# A nanobody on the strands of a Bacillales excinuclease

The surface at issue, on an excinuclease from Bacillales, was built mostly of β-strands, with a few loops and a little helix alongside. Aromatic and aliphatic side chains lay there among polar and charged ones.

Here is the target sequence: MNTRYKITRLNEQEEPMLTLEDLQQFFSTQSDFTYEDAFVSRNQEGVEMRIKGDFFMWHVDQVKVPFRFFDGELYVAISHPVIEEKMKEIAAALDAVYVEG

And here is the starting binder, a nanobody of 118 residues: ELQLVESGGGLVQAGGSLTVSCAASGRTFSIYVMGWSRQAPGKERELVAVILFGGIPQYADTVKGRFTISRDNAKNTLYLQMNSLKPEDTAMYYCAAVDLDSNNSNYWGQGTQVTVSG

Co-folded model of the target and the binder:
Amino acid sequence: MNTRYKITRLNEQEEPMLTLEDLQQFFSTQSDFTYEDAFVSRNQEGVEMRIKGDFFMWHVDQVKVPFRFFDGELYVAISHPVIEEKMKEIAAALDAVYVEG
Amino acid sequence: ELQLVESGGGLVQAGGSLTVSCAASGRTFSIYVMGWSRQAPGKERELVAVILFGGIPQYADTVKGRFTISRDNAKNTLYLQMNSLKPEDTAMYYCAAVDLDSNNSNYWGQGTQVTVSG
């Protein structure tokens, strides 16, 4: 079962305040992450579906887990408990909260 | 386990409009990034449009301004409204879904034919 979460730092009006610059600076210190400007999926015929965006890819166990930055928030899909624990770790390190959504 | 079925293709005159649809079943639709690709005879399949979470679309340059992608999560349905159609838009149109998770799972439909004459 896949649940989506977002990591956010809210101001007094509950508006998201994370910036791409802050995240690039933070993730530059995280050796298990790489930045990519697109997520690429290929079908069995080799046709690509390229989704442009700001992706901080967590490298774990031969896979990459996308943390997608958009509009002040960092999104991740939770397909396994280890991803949930990583999400909580990242939120704490960013002095941020996480909410389902 | 996600199943996608396209419909709404057909024959249309150049300059005309057509909407194709993609019905999804088997899993919650809202967790996927959805998109359309097309393949004309003798050509490689090309990405046409993608719609991200929150309804944010991305389009190929060849269709920008003429095509509109949208999704209805309550109906588990993806749409592509095609306006100002040209003969070069003739193709089999395929629906796709991508799960942005560790599995990089993707699903593709069997396609619906759009033929633009004139």

Residues were numbered sequentially along each chain, not by an antibody scheme. Every structure and binding outcome came from computation, not measurement. A script made each mutant from the best design so far, which I will call the parent.

## The CDR loops and the target's strands

The first mutant, D101L in CDR3, showed reduced predicted binding. It traded an acid for a hydrophobic side chain, but neither it nor the starting design could be placed reliably on the target, so contacts offered no explanation. The parent stayed.

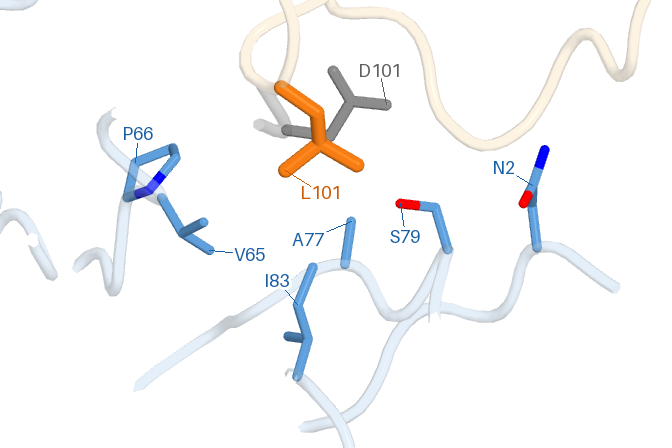
D101L is shown with the old side chain in gray, the new one in orange, and target residues including N2, A77 and S79 in blue. Dashes in these pictures mark polar contacts in a single prediction; the text follows the consensus of the predictions, so the two can differ.

Under Q58W/N106D, modelled binding was impaired. This put a large aromatic ring in CDR2 and a negative charge in CDR3. The binder again had no dependable position, and the pair was dropped with no way to divide the blame.

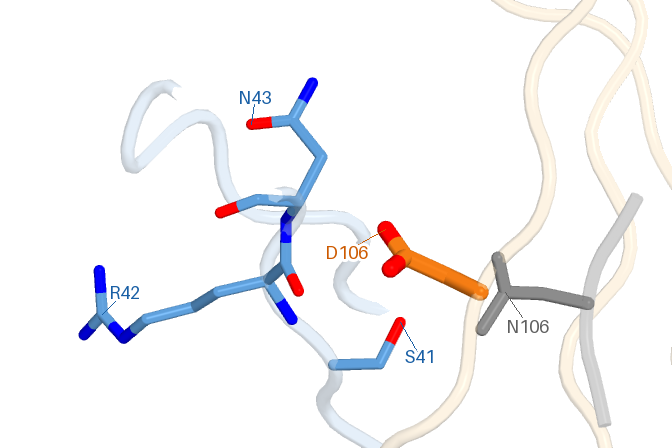
N106D is shown with target S41, R42 and N43.

With G35A/L52M, the parent was predicted to be outperformed, and the binder now settled into a definite position. In CDR2, M52 lay against target I51 and R68, while A35 in CDR1 just grazed target M49. A flexible methionine may have fitted that surface better than a branched leucine, although the substitutions were not separated here. Both were carried forward.

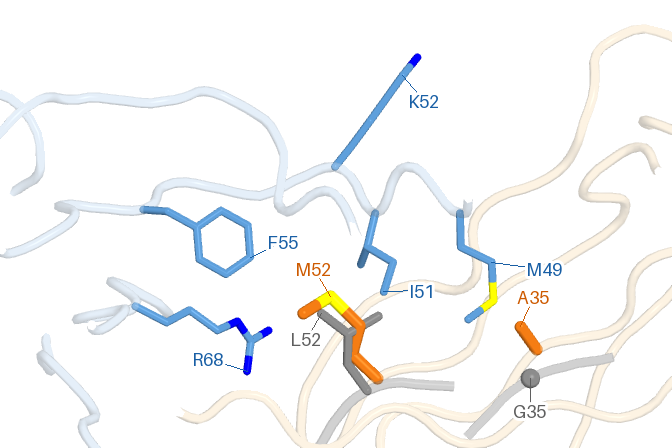
L52M and G35A are shown with target M49, I51, K52, F55 and R68.

Under L100R, the computed interface became weaker. In the parent, this CDR3 leucine rested on the rings of target F39 and F55; with arginine, the binder's placement became uncertain. A charged group was probably a poor partner for that aromatic patch, and leucine stayed.

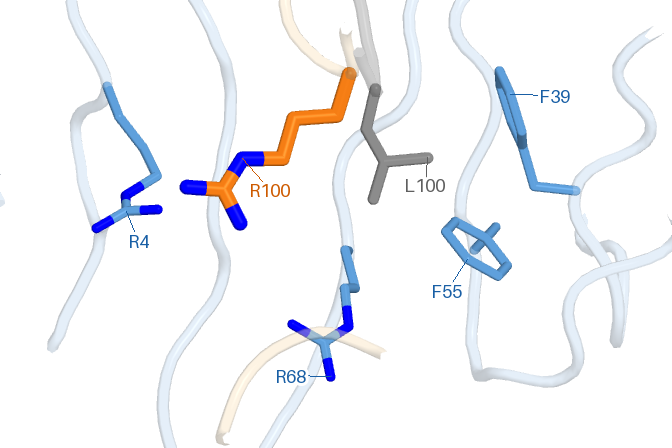
L100R is overlaid on the parent's pose, with target R4, F39, F55 and R68.

When the binder carried I31Y/Y32I in CDR1, its predicted affinity rose sharply. Position 31 remained peripheral, brushing target N2 instead of R4. But where Y32 had found no lasting partner, I32 sat against target F39 and P66. The whole binder shifted, bringing its V33 onto target F39 and its M52 onto F39 and F55. Binder R45, M52 and Q58 gave up packing against target V47, R68 and K52, respectively.

My reading is that a more compact hydrophobic cluster formed around target F39, though this pair alone could not assign the credit. It became the parent.

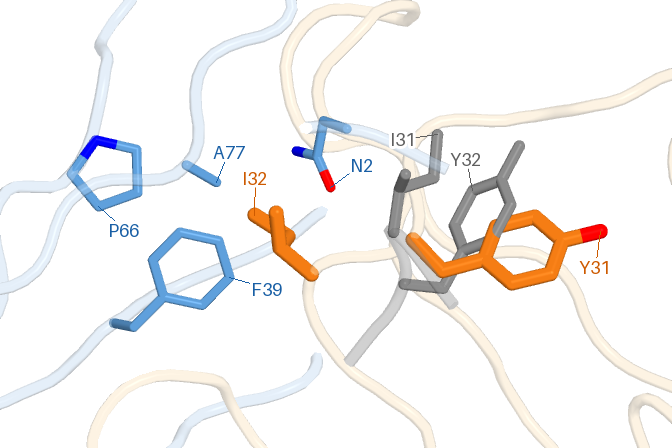
Y32I and I31Y are shown with target N2, F39, P66 and A77, the old binder overlaid on the new pose.

The S30H/G54F mutant showed reduced binding in the prediction. In CDR1, residue 30 moved from target N2 to S79. In CDR2, the backbone hydrogen bond of residue 54 switched from target R68 to R4, and the new ring lay against R4, R68 and Y75. Binder Y31 also gained a backbone hydrogen bond to target N2, and binder F53 reached target A77. These gains did not explain the decline; perhaps the loop needed glycine's flexibility. Neither substitution was kept.

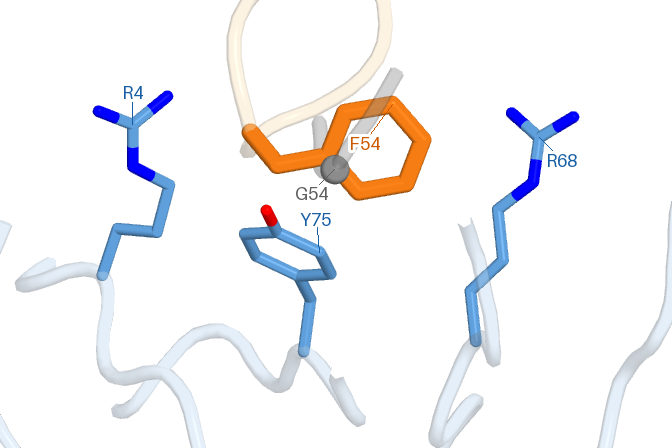
G54F is shown with target R4, R68 and Y75.

## CDR3 beside target M49 and F39

Predicted binding under A96L was severely impaired. At the base of CDR3, alanine had only skimmed target M49, whereas leucine pressed against it. Binder M52 regained target R68, but binder W108 lost M49 and binder I32 lost F39. The extra bulk seemed to make its own contact at the expense of others, and alanine stayed.

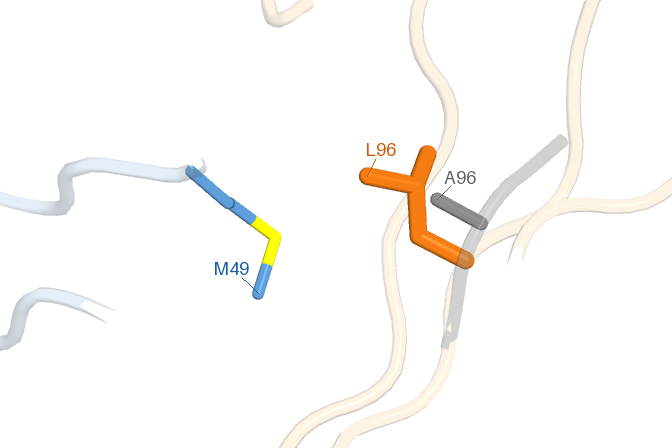
A96L is shown with target M49.

With N104L, further along CDR3, the parent was roughly matched in predicted binding. Asparagine had leaned on target F39, hydrogen-bonded to the backbone of target K64, and used its own backbone to bond to target S41. Leucine kept the F39 and S41 contacts and exchanged the K64 bond for packing against target P66. That looked like an even trade, and the parent was retained.

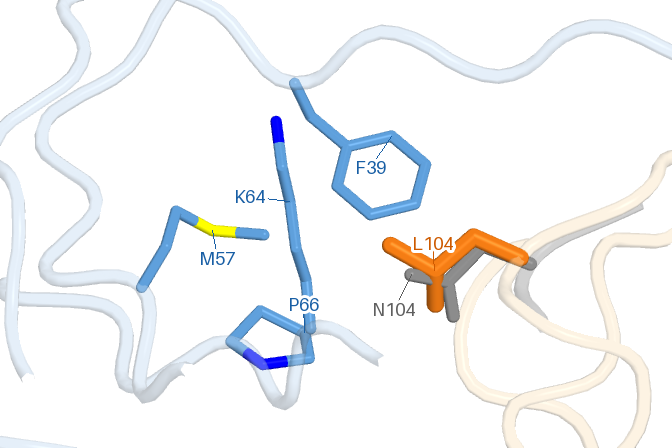
N104L is shown with target F39, M57, K64 and P66.

Under N104K, the modelled interface became far weaker. The binder could no longer be positioned with confidence, leaving no clear counterpart to asparagine's contacts with target F39, S41 and K64. Remember that leucine was tolerated, so losing the amide was unlikely to be the whole problem. More plausibly, a positive charge sat badly beside target F39 and K64. Asparagine stayed.

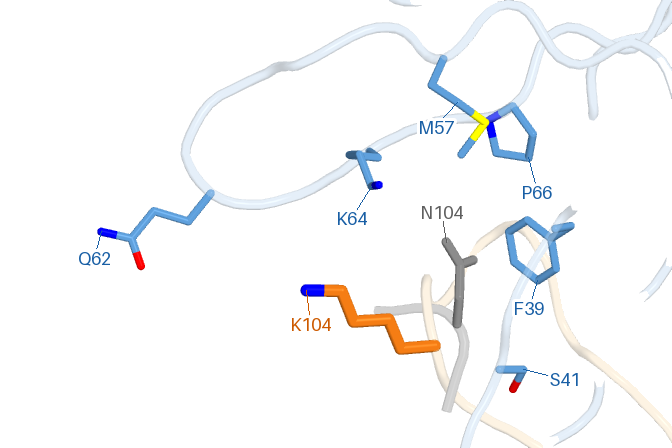
N104K is shown with target residues including F39, S41, K64 and P66.

## CDR1 and CDR2 near target N2, R4 and R68

When the binder carried Q58D in CDR2, its expected affinity held about steady. Glutamine had hydrogen-bonded to target R68, and you might imagine an acid forming a salt bridge there. Yet the shorter aspartate made no persistent contact, which suggested that the original bond contributed little. The parent stood.

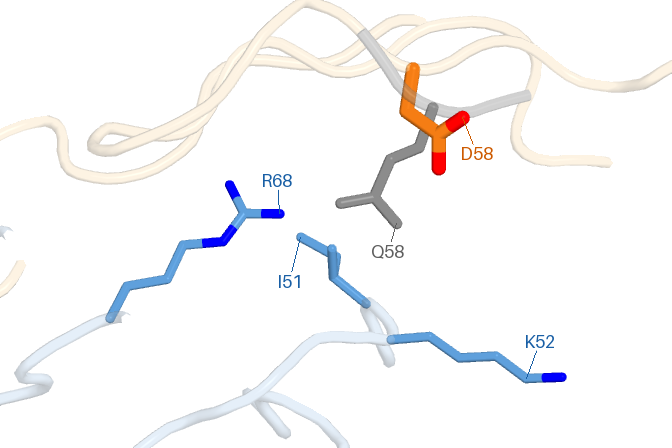
Q58D is shown with target I51, K52 and R68.

The S30T/I32L mutant showed reduced computed binding. Both CDR1 positions disengaged, residue 30 from target N2 and residue 32 from target F39 and P66. Binder V33 and M52 also left F39, and binder G54 lost its backbone bond to target R68. Leucine and isoleucine differ only in branching, so shape may have mattered in this cluster, though threonine could have contributed. The pair was discarded.

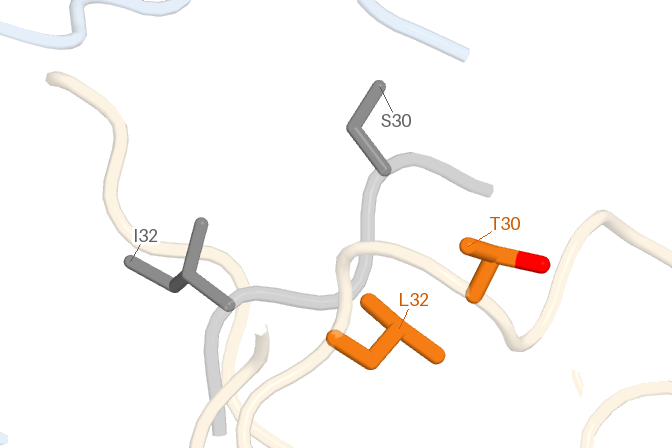
I32L and S30T are shown with the old binder overlaid on the new pose and no target residue near enough to draw.

Under G55T, predicted binding was improved. This CDR2 glycine had been in faint contact with target R68 and F70, whereas threonine both packed against target R4 and hydrogen-bonded to it. Its neighbours adjusted: binder F53 gained a backbone bond to R4 and packing against target A77, and binder I56 settled on R68. Binder M52 left target I51, and G54 lost its bond to R68.

With a hydroxyl and a methyl group, threonine plausibly suited both the polar tip and the aliphatic stem of an arginine. This mutant became the parent.

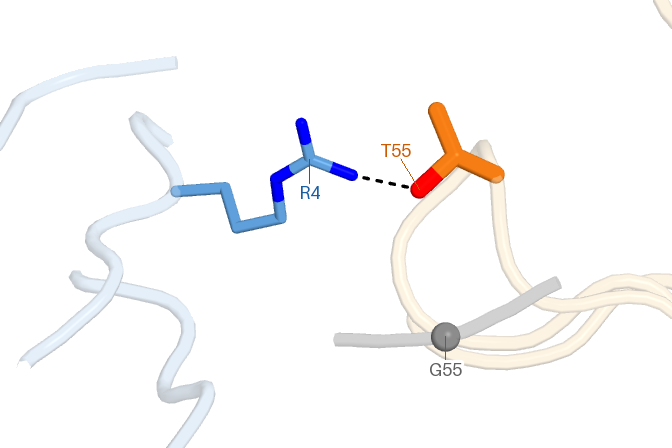
G55T is shown with target R4, the old binder overlaid on the new pose.

With S30G in CDR1, the parent was about equalled in modelled binding. Serine had only grazed target N2, and glycine reached it through a backbone hydrogen bond. The serine side chain therefore seemed dispensable, but removing it brought no clear gain, and the parent stayed.

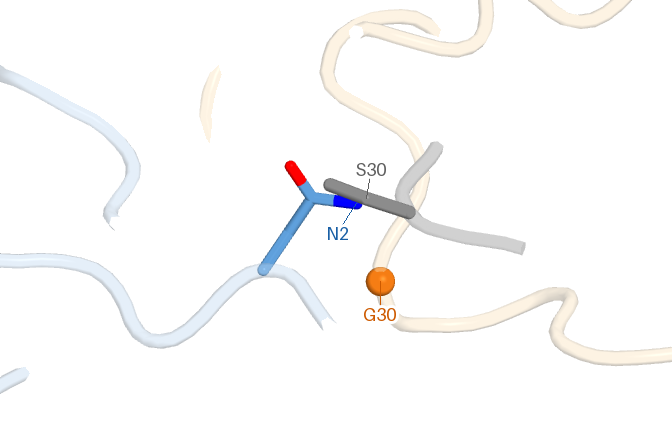
S30G is shown with target N2.

Under M52L/N103H, the predicted interface became weaker. In CDR3, histidine lay against target V63, as asparagine had. In CDR2, leucine kept target F55 but left F39, instead packing against R68 and bonding to it through the backbone. Binder T55 gained contacts with target R68 and Y75, while binder L47, F53 and I56 lost target M49, A77 and R68, respectively. Methionine's reach toward F39 may have been missed, but I cannot rule out an effect of histidine. Neither substitution was kept.

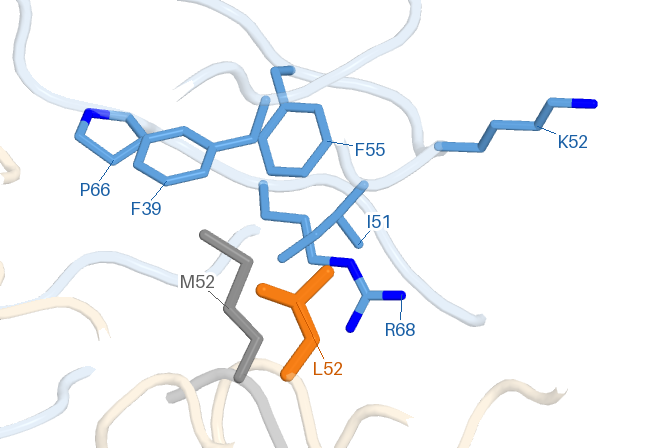
M52L is shown with target F39, I51, K52, F55, P66 and R68.

## Around target S79 and the N-terminus

When the binder carried D101H, its computed affinity fell. The CDR3 aspartate had hydrogen-bonded to target S79, which histidine scarcely reached, and neighbouring binder L100 came away from target A77. Since leucine had also fared worse at 101, a short carboxylate able to accept a hydrogen bond seemed the better fit. Aspartate stayed.

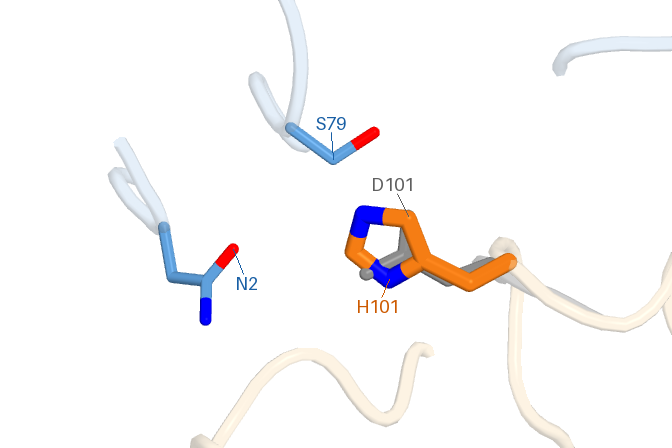
D101H is shown with target N2 and S79.

The Y31I mutant, which restored the starting residue in CDR1, showed improved predicted binding. Tyrosine had held no stable contact in this parent, while the isoleucine backbone hydrogen-bonded to target N2. Binder F29 added backbone bonds to N2 and packing against target M1, although binder V33 and L100 lost target F39 and A77, respectively.

The smaller side chain probably let the loop lie along the target's N-terminus. The result also hinted that Y32I had driven the gain from I31Y/Y32I, though the background had changed since. Y31I was carried forward.

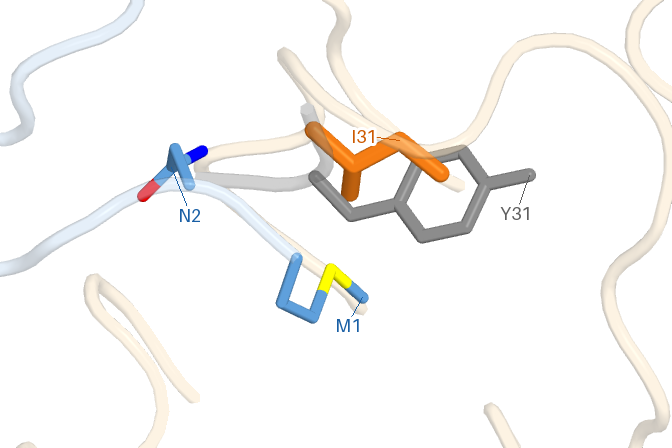
Y31I is shown with target M1 and N2.

Against L100Y/N103I in CDR3, the parent was predicted to be much the better binder. Tyrosine kept leucine's contact with target V65, added A77 and S79, and hydrogen-bonded to the A77 backbone. Residue 103 lost its light touch on target Q62, V63 and K64. Elsewhere, binder F53 gained target P66, and binder N106 gained R42 and N43.

However, binder D101 lost its bond to S79, and binder F29 and N104 lost packing against target N2 and F39, respectively. The larger ring may have displaced more useful interactions, though neither substitution was tested alone. The parent stayed.

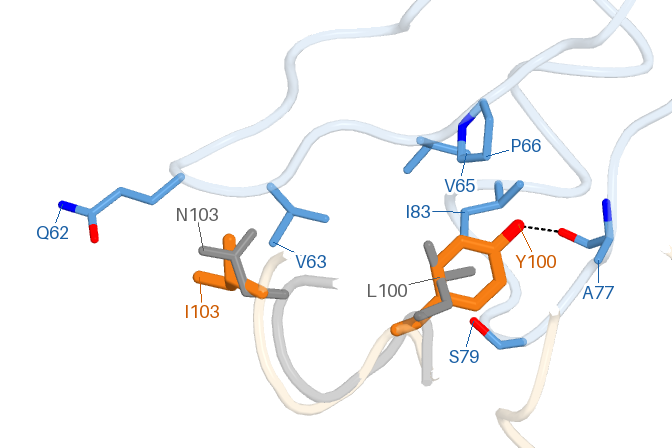
L100Y and N103I are shown with target residues including V63, V65, A77 and S79.

## The whole interface

The best design overall was the Y31I mutant, which differed from the start by Y32I/G35A/L52M/G55T and was predicted to bind far better, with a confidently modelled interface.

Here is its sequence: ELQLVESGGGLVQAGGSLTVSCAASGRTFSIIVMAWSRQAPGKERELVAVIMFGTIPQYADTVKGRFTISRDNAKNTLYLQMNSLKPEDTAMYYCAAVDLDSNNSNYWGQGTQVTVSG

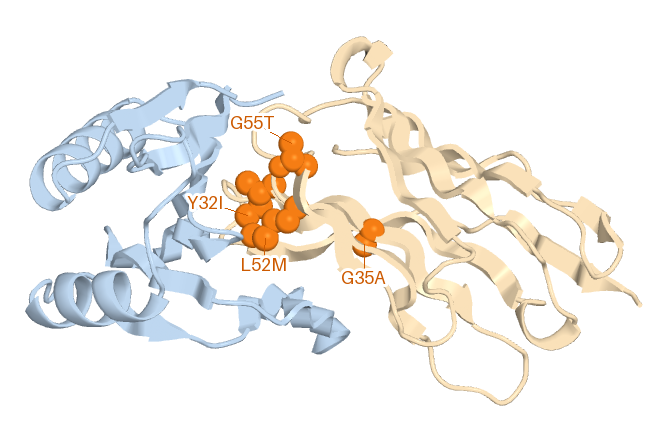
The final complex is shown with the target in pale blue, the binder in pale orange, and side chains that differ from the start as orange spheres.

So what did this target want from a binder? The predictions favored a hydrophobic centre around target F39, F55 and P66, met by a β-branched isoleucine at binder position 32 and a flexible methionine at 52. Beside it, binder A35, L47, V98 and W108 covered target M49, with position 96 best left small and position 100 aliphatic.

Around that centre they favored hydrogen bonding: threonine at 55, with the F53 backbone bonding to target R4; aspartate at 101 for target S79; and isoleucine at 31, with the CDR1 backbone along target N2. Binder N104 and N106 held the strand around target S41, although leucine served about as well at 104, as did glycine at 30 and aspartate at 58.

They disfavored positive charge at 100 or 104, bulk at 96, and leucine or histidine at 101. Aromatic rings at 54, 58 and 100 were also suspect, though each was tried only in a pair. Above all, the predictions warned against enlarging a side chain to gain contacts when it cost other residues theirs.